Substitutions in a minibinder for a Vulcanisaeta transcriptional regulator

The target was a transcriptional regulator from Vulcanisaeta, or possibly one domain of it.

Target sequence: MFNELLMGIDEMLRDLSNSDAETRVWRLLYLVRIINYIKRNPGRDFDMHDVIVFDNYLEKLVSFGIIRAVSSAGGVVRYVLAMPLKELENAVVNYVDGLYGPVINGIVRGLQQRGCYLTVYGKGRHVYLMIRCRGGDRETDSNICDFNADMRFCELIVRLLSLKNVITNELAEHLINKAIELRMKISKPSTWRG

Starting binder sequence: GFYELVKNYLEELKKEFKNPEVQEIAEENLEIAKSRKTSQDFEELLIYIFKQLKKILPGNPKLLNMFRNVMKEFEILFEEEIRRKKQ

Computed backbone of the complex, before any changes:
């Protein structure tokens, strides 16, 4: 049993490592979306609508033994976690810490400073994830990433901060939704809403 | 490509759902689609469309099935894009 769980996680991590950088980011994002859903809905089965993950990748996770198919009705497959959540979460977080540790640690240290907070801000035609710090009459902004250049990476960072309890899930969802809405607003070239 | 996929999806939504809110959401997102360029932009747009329609048609089986189908088609185009970049 432990060997089968370790083999499944090892296969998942090998698949991530053998992927190109762009594929790795969206697969990590999908894993984090699944983990977040399960944490908020313990014991519940889920489908692709619940987690917004490609069916092809859900099938890969079944083949690794990470999740298991439990029903199929009307062409929709539902899944359950097939291993302890803590083991999956630890593996994914440790993997991402190995890739983005300096970025994550910089954000954590920045947010620990007085008057600093995580926010999303539109400037020109770009939407940024940033740390904003207010002290006295001064305000400084430190850009973390540009949603226009790398939406999947920005969402991955926000969701990882939530998994690590640096921010609440409610704030993470708010920031992601705010970023999408701002990007949609700037995507209407014929009319701009003030 | 990705634009045609999203355009066709929005047109099928207009055919399937005649209520005014769906028609308005589809027309607005047809306009937004014209300024999208990358696979990430189009994925974001598909998710945005789905979230808007879910509020209007919660639990509607046709809506859910149409979203699953368009995301499946999106995945095929996305995997082809990834394969081309490796070559």
């Amino acid at each position: 049993m432990f060997n089968e769980l370790l083999m499944g996680i090892d296969e998942m991590l090998r698949d991530l490592s053998n992927s190109d950088a762009e594929t790795r980011v969206w697969r990590l994002l999908y894993l984090v979306r699944i983990i977040n859903y399960i944490k908020r809905n313990p014991g519940r089965d889920f489908d692709m609508h619940d987690v917004i993950v490609f069916d092809n990748y859900l099938e890969k996770l079944v083949s690794f033994g990470i999740i298991r198919a439990v029903s199929s009705a009307g062409g929709v497959v539902r899944y359950v976690l097939a291993m302890p959540l803590k083991e999956l979460e630890n593996a994914v977080v440790n993997y991402v810490d190995g890739l983005y540790g300096p970025v994550i640690n910089g954000i954590v240290r920045g947010l620990q400073q007085r008057g600093c907070y995580l926010t999303v801000y539109g400037k020109g035609r770009h939407v940024y994830l940033m740390i904003r710090c207010r002290g006295g009459d001064r305000e400084t902004d430190s850009n973390i990433c540009d949603f226009n250049a790398d939406m999947r990476f920005c969402e991955l960072i926000v969701r990882l901060l939530s998994l690590k309890n640096v921010i609440t899930n409610e704030l993470a969802e708010h920031l992601i939704n705010k970023a999408i809405e701002l990007r949609m607003k700037i995507s209407k070239p014929s009319t701009w809403r003030g | 490509g990705f634009y045609e996929l999203v355009k066709n999806y929005l047109e099928e939504l207009k055919k399937e759902f005649k209520n005014p809110e769906v028609q308005e959401i589809a027309e607005e997102n047809l306009e937004i689609a014209k300024s999208r360029k990358t696979s990430q932009d189009f994925e974001e747009l598909l998710i945005y469309i789905f979230k808007q329609l879910k509020k209007i048609l919660p639990g509607n089986p046709k809506l859910l099935n149409m979203f699953r189908n368009v995301m499946k088609e999106f995945e095929i185009l996305f995997e082809e894009e990834i394969r081309r970049k490796k070559q």

All structures and outcomes here were predicted by computer, and none was tested experimentally.

1. The first mutant had lysine in place of Ile32, tryptophan in place of Gln40 and aspartate in place of Phe78. On the target, Ile32 had rested against Met184 and Lys188, Gln40 had hydrogen-bonded to the backbone of Met151 and Arg152, and Phe78 had lain against Trp26 and Arg152. The combination was predicted to be strongly deleterious. No reliable binding arrangement emerged. Charging two hydrophobic contact residues may have been costly, but no one substitution could be blamed.

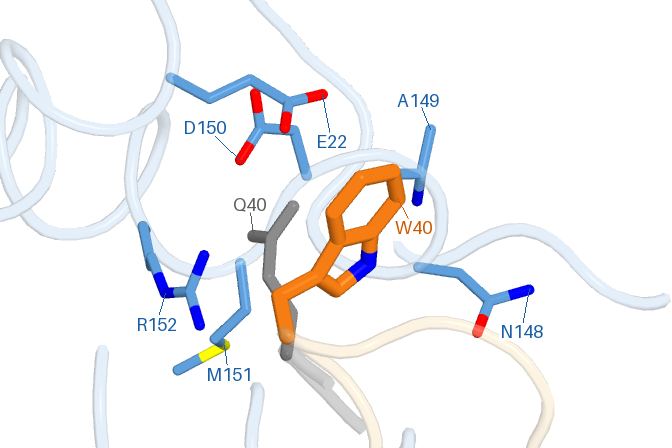
Tryptophan (orange) in place of the binder's Gln40 (gray), with target residues in blue, including Asp150, Met151 and Arg152. These views use one predicted model apiece and draw its polar contacts as dashes; a bond that most other predictions lack is treated as absent in the text.

2. This mutant combined alanine in place of Ser39, tyrosine in place of Arg68 and lysine in place of Phe78. Ser39 had no lasting partner, Arg68 had touched the target's Met48 and Gly75, and Phe78 had met its Trp26 and Arg152. The modelled interface deteriorated sharply, and the binder could not be placed with confidence. Lysine beside the target's positive Arg152 was a plausible cause, though not an isolated one.

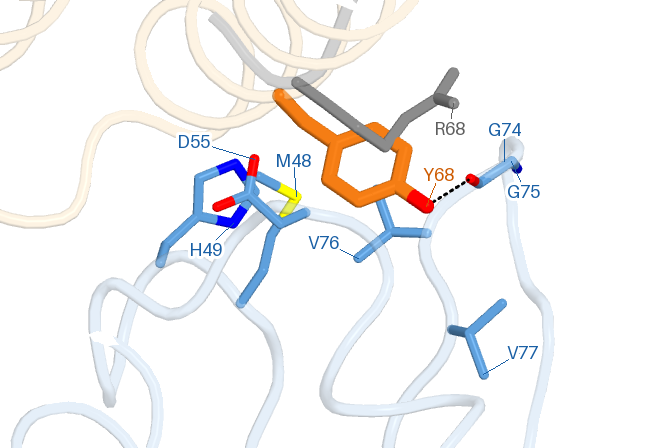
Tyrosine in place of the binder's Arg68, near target Met48, His49 and Gly75.

3. Histidine was introduced in place of Glu31, a second-helix residue with no consistent target contact. The substitution was predicted to be neutral, so the starting design remained the current lead. The histidine leaned on the target's Trp192, and the binder's Glu28 gained a salt bridge to target Lys188. Evidently, extra contacts need not make a better design.

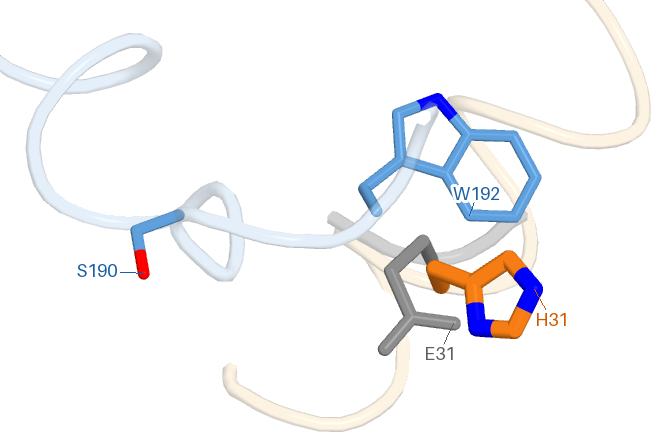
Histidine in place of the binder's Glu31, beside target Ser190 and Trp192.

4. The next mutant had lysine in place of Pro61, which sat in the fourth helix without engaging the target. The modelled interface was about as good as before. The lysine found no regular partner either, probably explaining the indifference, and the bridge from binder Glu28 to target Lys188 again appeared without benefit.

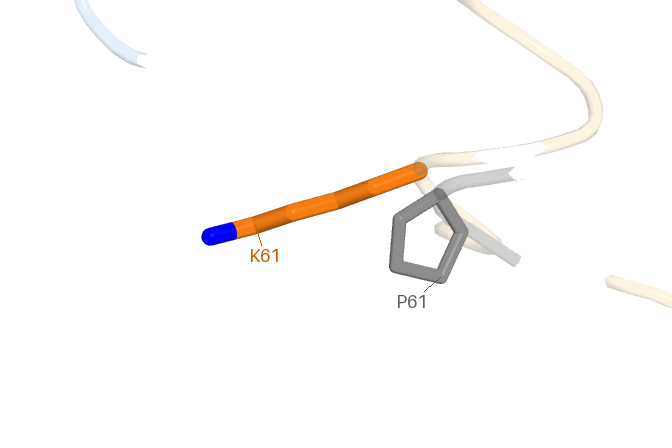
Lysine in place of the binder's Pro61, with no target residue near enough to show.

5. Asparagine in place of Gln40 came with proline in place of Phe67 and leucine in place of Lys85. Gln40 had bonded to the target backbone at Met151 and Arg152, Phe67 had nestled against target Met48, His49 and Ile52, and Lys85 had paired with target Glu22. Together they were expected to hurt badly. The prediction gave no trustworthy complex. Proline could have disrupted the fourth helix, although the shortened amide and the removed charge were also suspects.

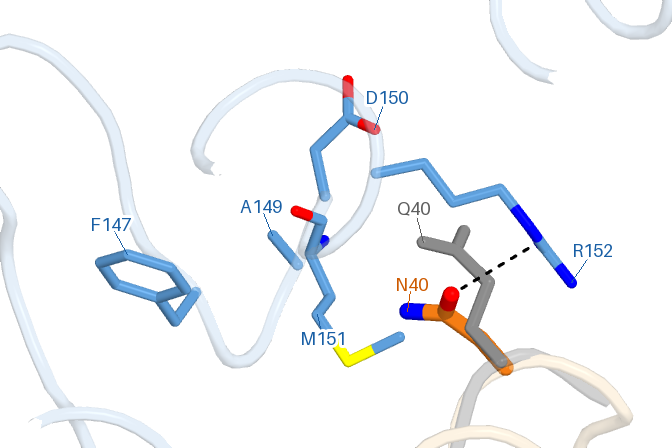
Asparagine in place of the binder's Gln40, near target Asp150, Met151 and Arg152.

6. Phenylalanine in place of Gln40 was tried alone, at the third-helix position that had hydrogen-bonded to the backbone of target Met151 and Arg152. It was predicted to be deleterious. The ring lay against the target's Glu22 and Arg152, but both hydrogen bonds were gone, and new contacts from binder Glu28 to target Lys188 did not compensate. This site appeared to need a polar group able to reach the backbone.

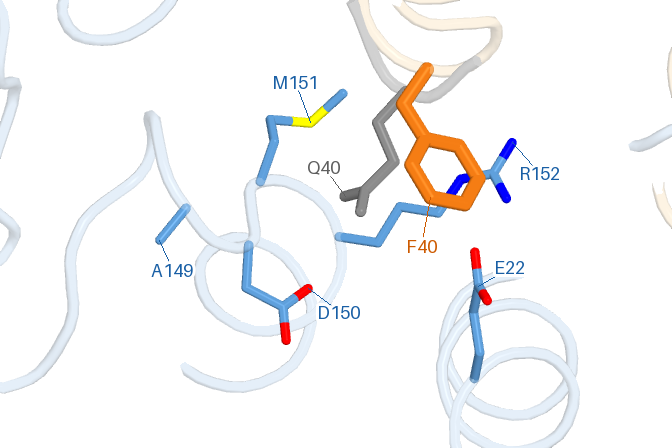
Phenylalanine in place of the binder's Gln40, among target Glu22, Met151 and Arg152.

7. This mutant carried tyrosine in place of Leu64, a fourth-helix residue that had touched the target's His49 and hydrogen-bonded to it through the binder backbone. The modelled interface improved, and the mutant became the current lead. Tyrosine kept both interactions, while the binder's Phe67 lost touch with His49. A broad ring may have covered the histidine better than leucine, but the contacts alone did not explain the gain.

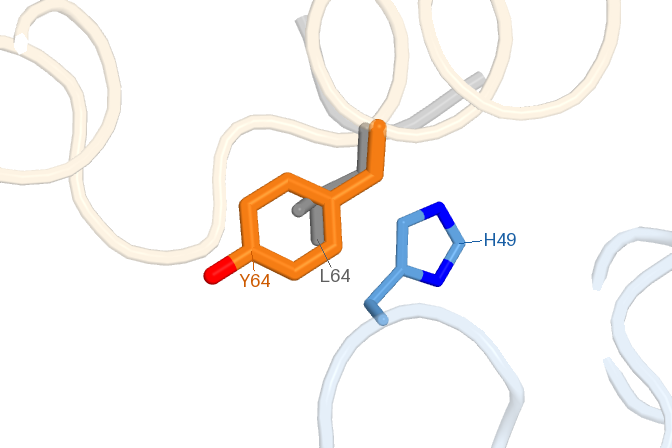
Tyrosine in place of the binder's Leu64, next to target His49.

8. With Tyr64 retained, tyrosine was put in place of Glu44 in the third helix. The glutamate had lain against target Met151, Ile180, Arg183 and Met184, forming a salt bridge with Arg183. The substitution was expected to help and was carried forward. Tyr44 hydrogen-bonded to the target's Arg33 and Glu155 and fitted against its Met151, Arg152 and Ile180. The ring probably suited these largely nonpolar surroundings, while the hydroxyl reached polar partners beyond them. Among other shifts, binder Gln40 gained a hydrogen bond to target Asp150, and binder Tyr64 lost its backbone bond to target His49.

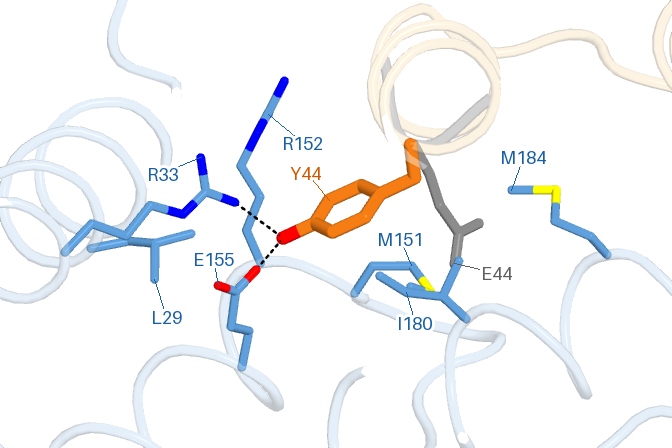
Tyrosine in place of the binder's Glu44, surrounded by target Arg33, Met151, Arg152, Glu155 and Ile180.

9. Glutamine in place of Glu75 altered a fourth-helix residue that had touched target Phe54 and Asn56 and hydrogen-bonded to the Asp55 and Asn56 backbone and the Asn56 side chain. The predicted effect was neutral, and the current lead stood. Glutamine preserved everything except the side-chain bond to Asn56, suggesting that shape and backbone bonding mattered more here than charge.

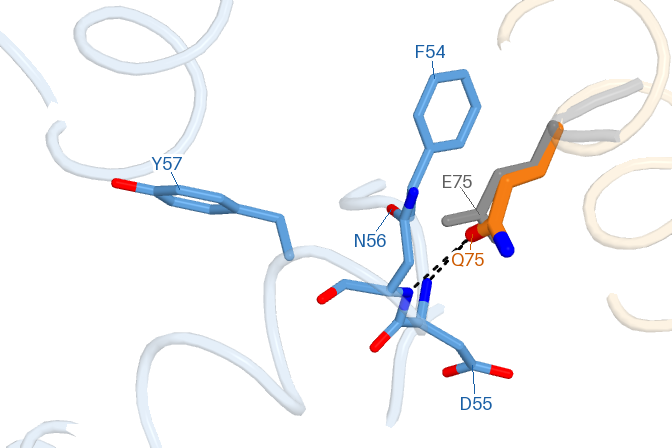
Glutamine in place of the binder's Glu75, facing target Phe54, Asp55 and Asn56.

10. This mutant had glutamate in place of Tyr3, asparagine in place of Asp41 and phenylalanine in place of Tyr44. Tyr3 had made no persistent target contact, Asp41 had formed a salt bridge with target Arg183, and Tyr44 had bonded to target Arg33 and Glu155. The modelled interface deteriorated greatly. Glu3 found no partner, and Asn41 made only a hydrogen bond to Arg183. Phe44 lay against the target's Met151, Ile180 and Arg183 but had no hydroxyl for hydrogen bonding. Either polar loss could have contributed, as could an effect of Glu3 on the binder's fold.

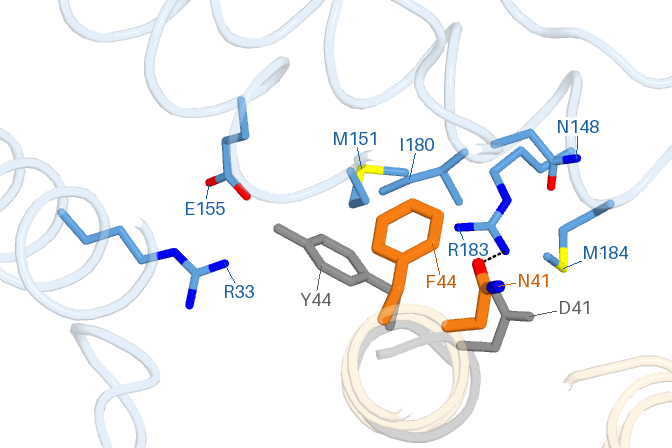
Phenylalanine in place of the binder's Tyr44 and asparagine in place of its Asp41, near target Arg33, Glu155 and Arg183.

11. Glutamate in place of Asp41 lengthened the third-helix acid that had paired with the target's Arg183. It was expected neither to help nor to hurt, and was not kept. The salt bridge survived, and the longer side chain also rested against the arginine. Either acid apparently served, since both supplied the negative charge.

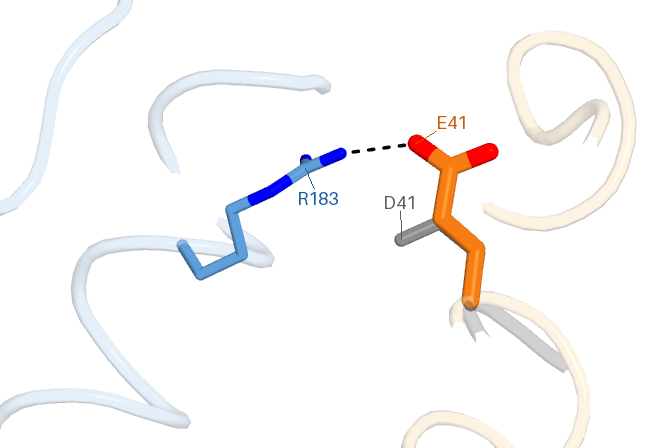
Glutamate in place of the binder's Asp41, opposite target Arg183.

12. Glutamate in place of Asp41 returned, alongside lysine in place of Glu21 and lysine in place of Arg36. Asp41 had paired with target Arg183, and Glu21 had lacked a regular partner. Arg36, in a loop, had hydrogen-bonded to the target backbone at Arg183 and Ser187, close to Arg183's positive charge. The set was predicted to be beneficial, and all three entered the current lead. Glu41 kept the salt bridge, and Lys21 made no stable contact. Lys36, still near Arg183, settled against target Met184 and bonded to its backbone. Since Glu41 alone had been neutral, the gain probably involved one or both lysines, with the contacts pointing tentatively to Lys36.

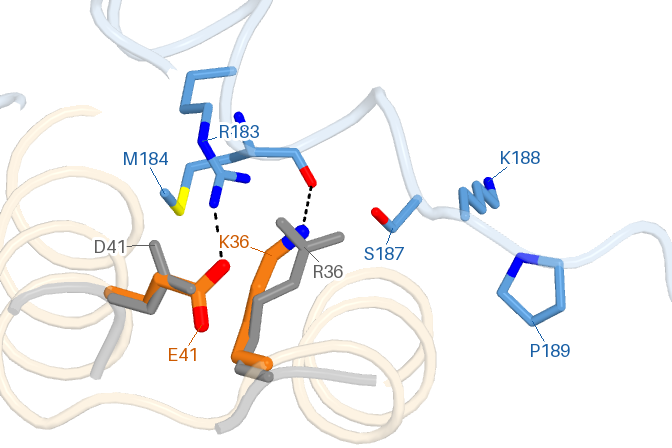
Lysine in place of the binder's Arg36 and glutamate in place of its Asp41, near target Arg183, Met184 and Ser187.

13. Glutamine in place of Glu75 was tried on this new background, where the glutamate still met target Phe54, Asp55 and Asn56. The modelled interface was essentially unchanged, and Glu75 stayed. Once more only the bond to the Asn56 side chain disappeared, supporting the inference that the charge was dispensable.

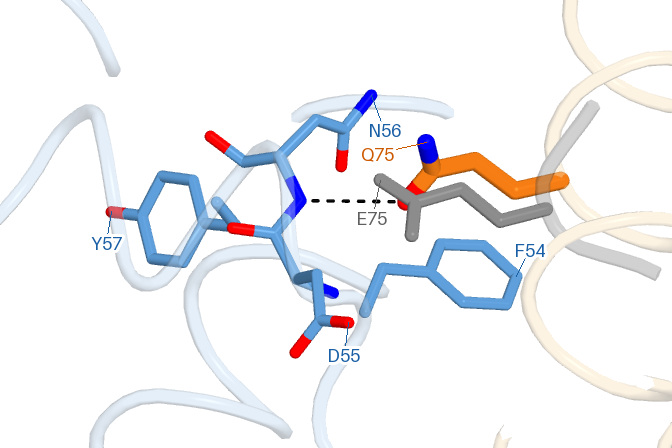
Glutamine in place of the binder's Glu75, beside target Phe54, Asp55 and Asn56.

14. Leucine went in place of Tyr44, which had bonded to target Arg33 and Glu155 while lying against Met151, Arg152 and Ile180. This single substitution was predicted to be strongly deleterious. Leucine touched the target's Met151, Ile180, Arg183 and Met184, much as the original glutamate had, but offered neither a salt bridge nor hydrogen bonds. Nonpolar contact alone seemed insufficient at this position.

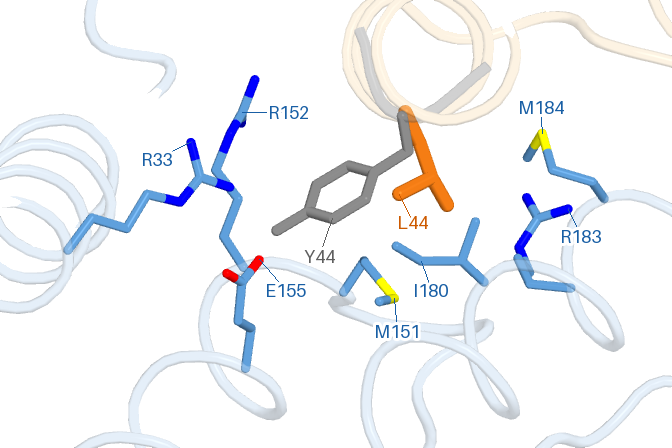
Leucine in place of the binder's Tyr44, among target Arg33, Met151, Glu155, Ile180 and Met184.

15. Phenylalanine in place of Tyr44 was combined with proline in place of Leu45 and tyrosine in place of Phe67. On the target, Tyr44 had bonded to Arg33 and Glu155, Leu45 had touched Met184, and Phe67 had touched His49. The trio was expected to hurt severely, and no dependable complex was obtained. The missing hydroxyl at position 44 and a proline within the third helix were both plausible causes, but their effects could not be separated.

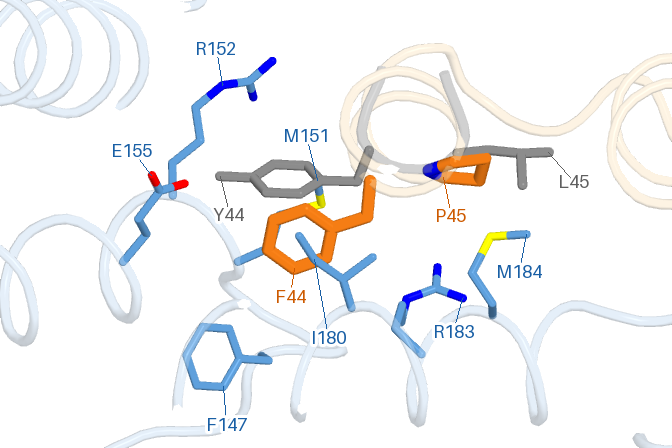
Phenylalanine in place of the binder's Tyr44 and proline in place of its Leu45, near target Met151, Glu155, Ile180 and Met184.

The best design overall was mutant 12, which differed from the start by Lys21, Lys36, Glu41, Tyr44 and Tyr64. Its modelled interface was much improved and was predicted with confidence.

Final binder sequence: GFYELVKNYLEELKKEFKNPKVQEIAEENLEIAKSKKTSQEFEYLLIYIFKQLKKILPGNPKLYNMFRNVMKEFEILFEEEIRRKKQ

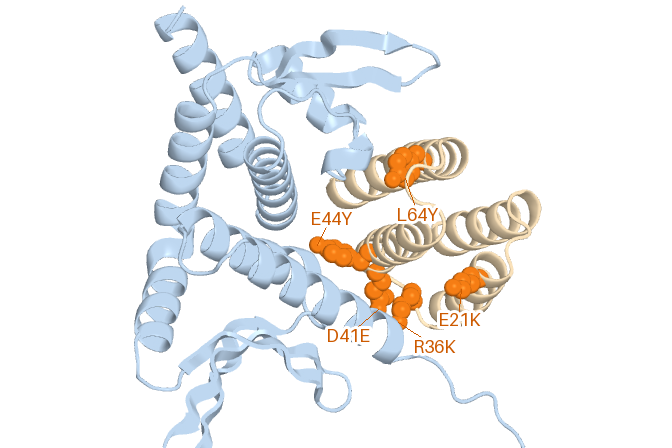
The final complex, with the target pale blue, the binder pale orange and the side chains that differ from the start as orange spheres.

The predictions favored a binder whose third and fourth helices carried most of the interface. The clearest preference was for tyrosine at position 44, combining contact with target Met151 and Ile180 with hydrogen bonds to Arg33 and Glu155. They also favored glutamine at 40 for the target's Met151 and Arg152 backbone, either acid at 41 for its Arg183, and tyrosine at 64 against its His49. Position 75 accepted glutamate or glutamine, while the lysines at 21 and 36 were supported only as part of a set.

Other contacts persisted without being tested singly. The binder's Ile32, Leu45 and Tyr48 covered target Met184, its Met71, Phe74 and Phe78 met target Phe54, and its Glu43 and Lys85 paired with target Arg152 and Glu22, respectively. The predictions argued against purely nonpolar side chains at 40 and 44. Less certainly, because these came only in combinations, they disfavored charges at 32 and 78 and prolines within the contacting helices at 45 and 67.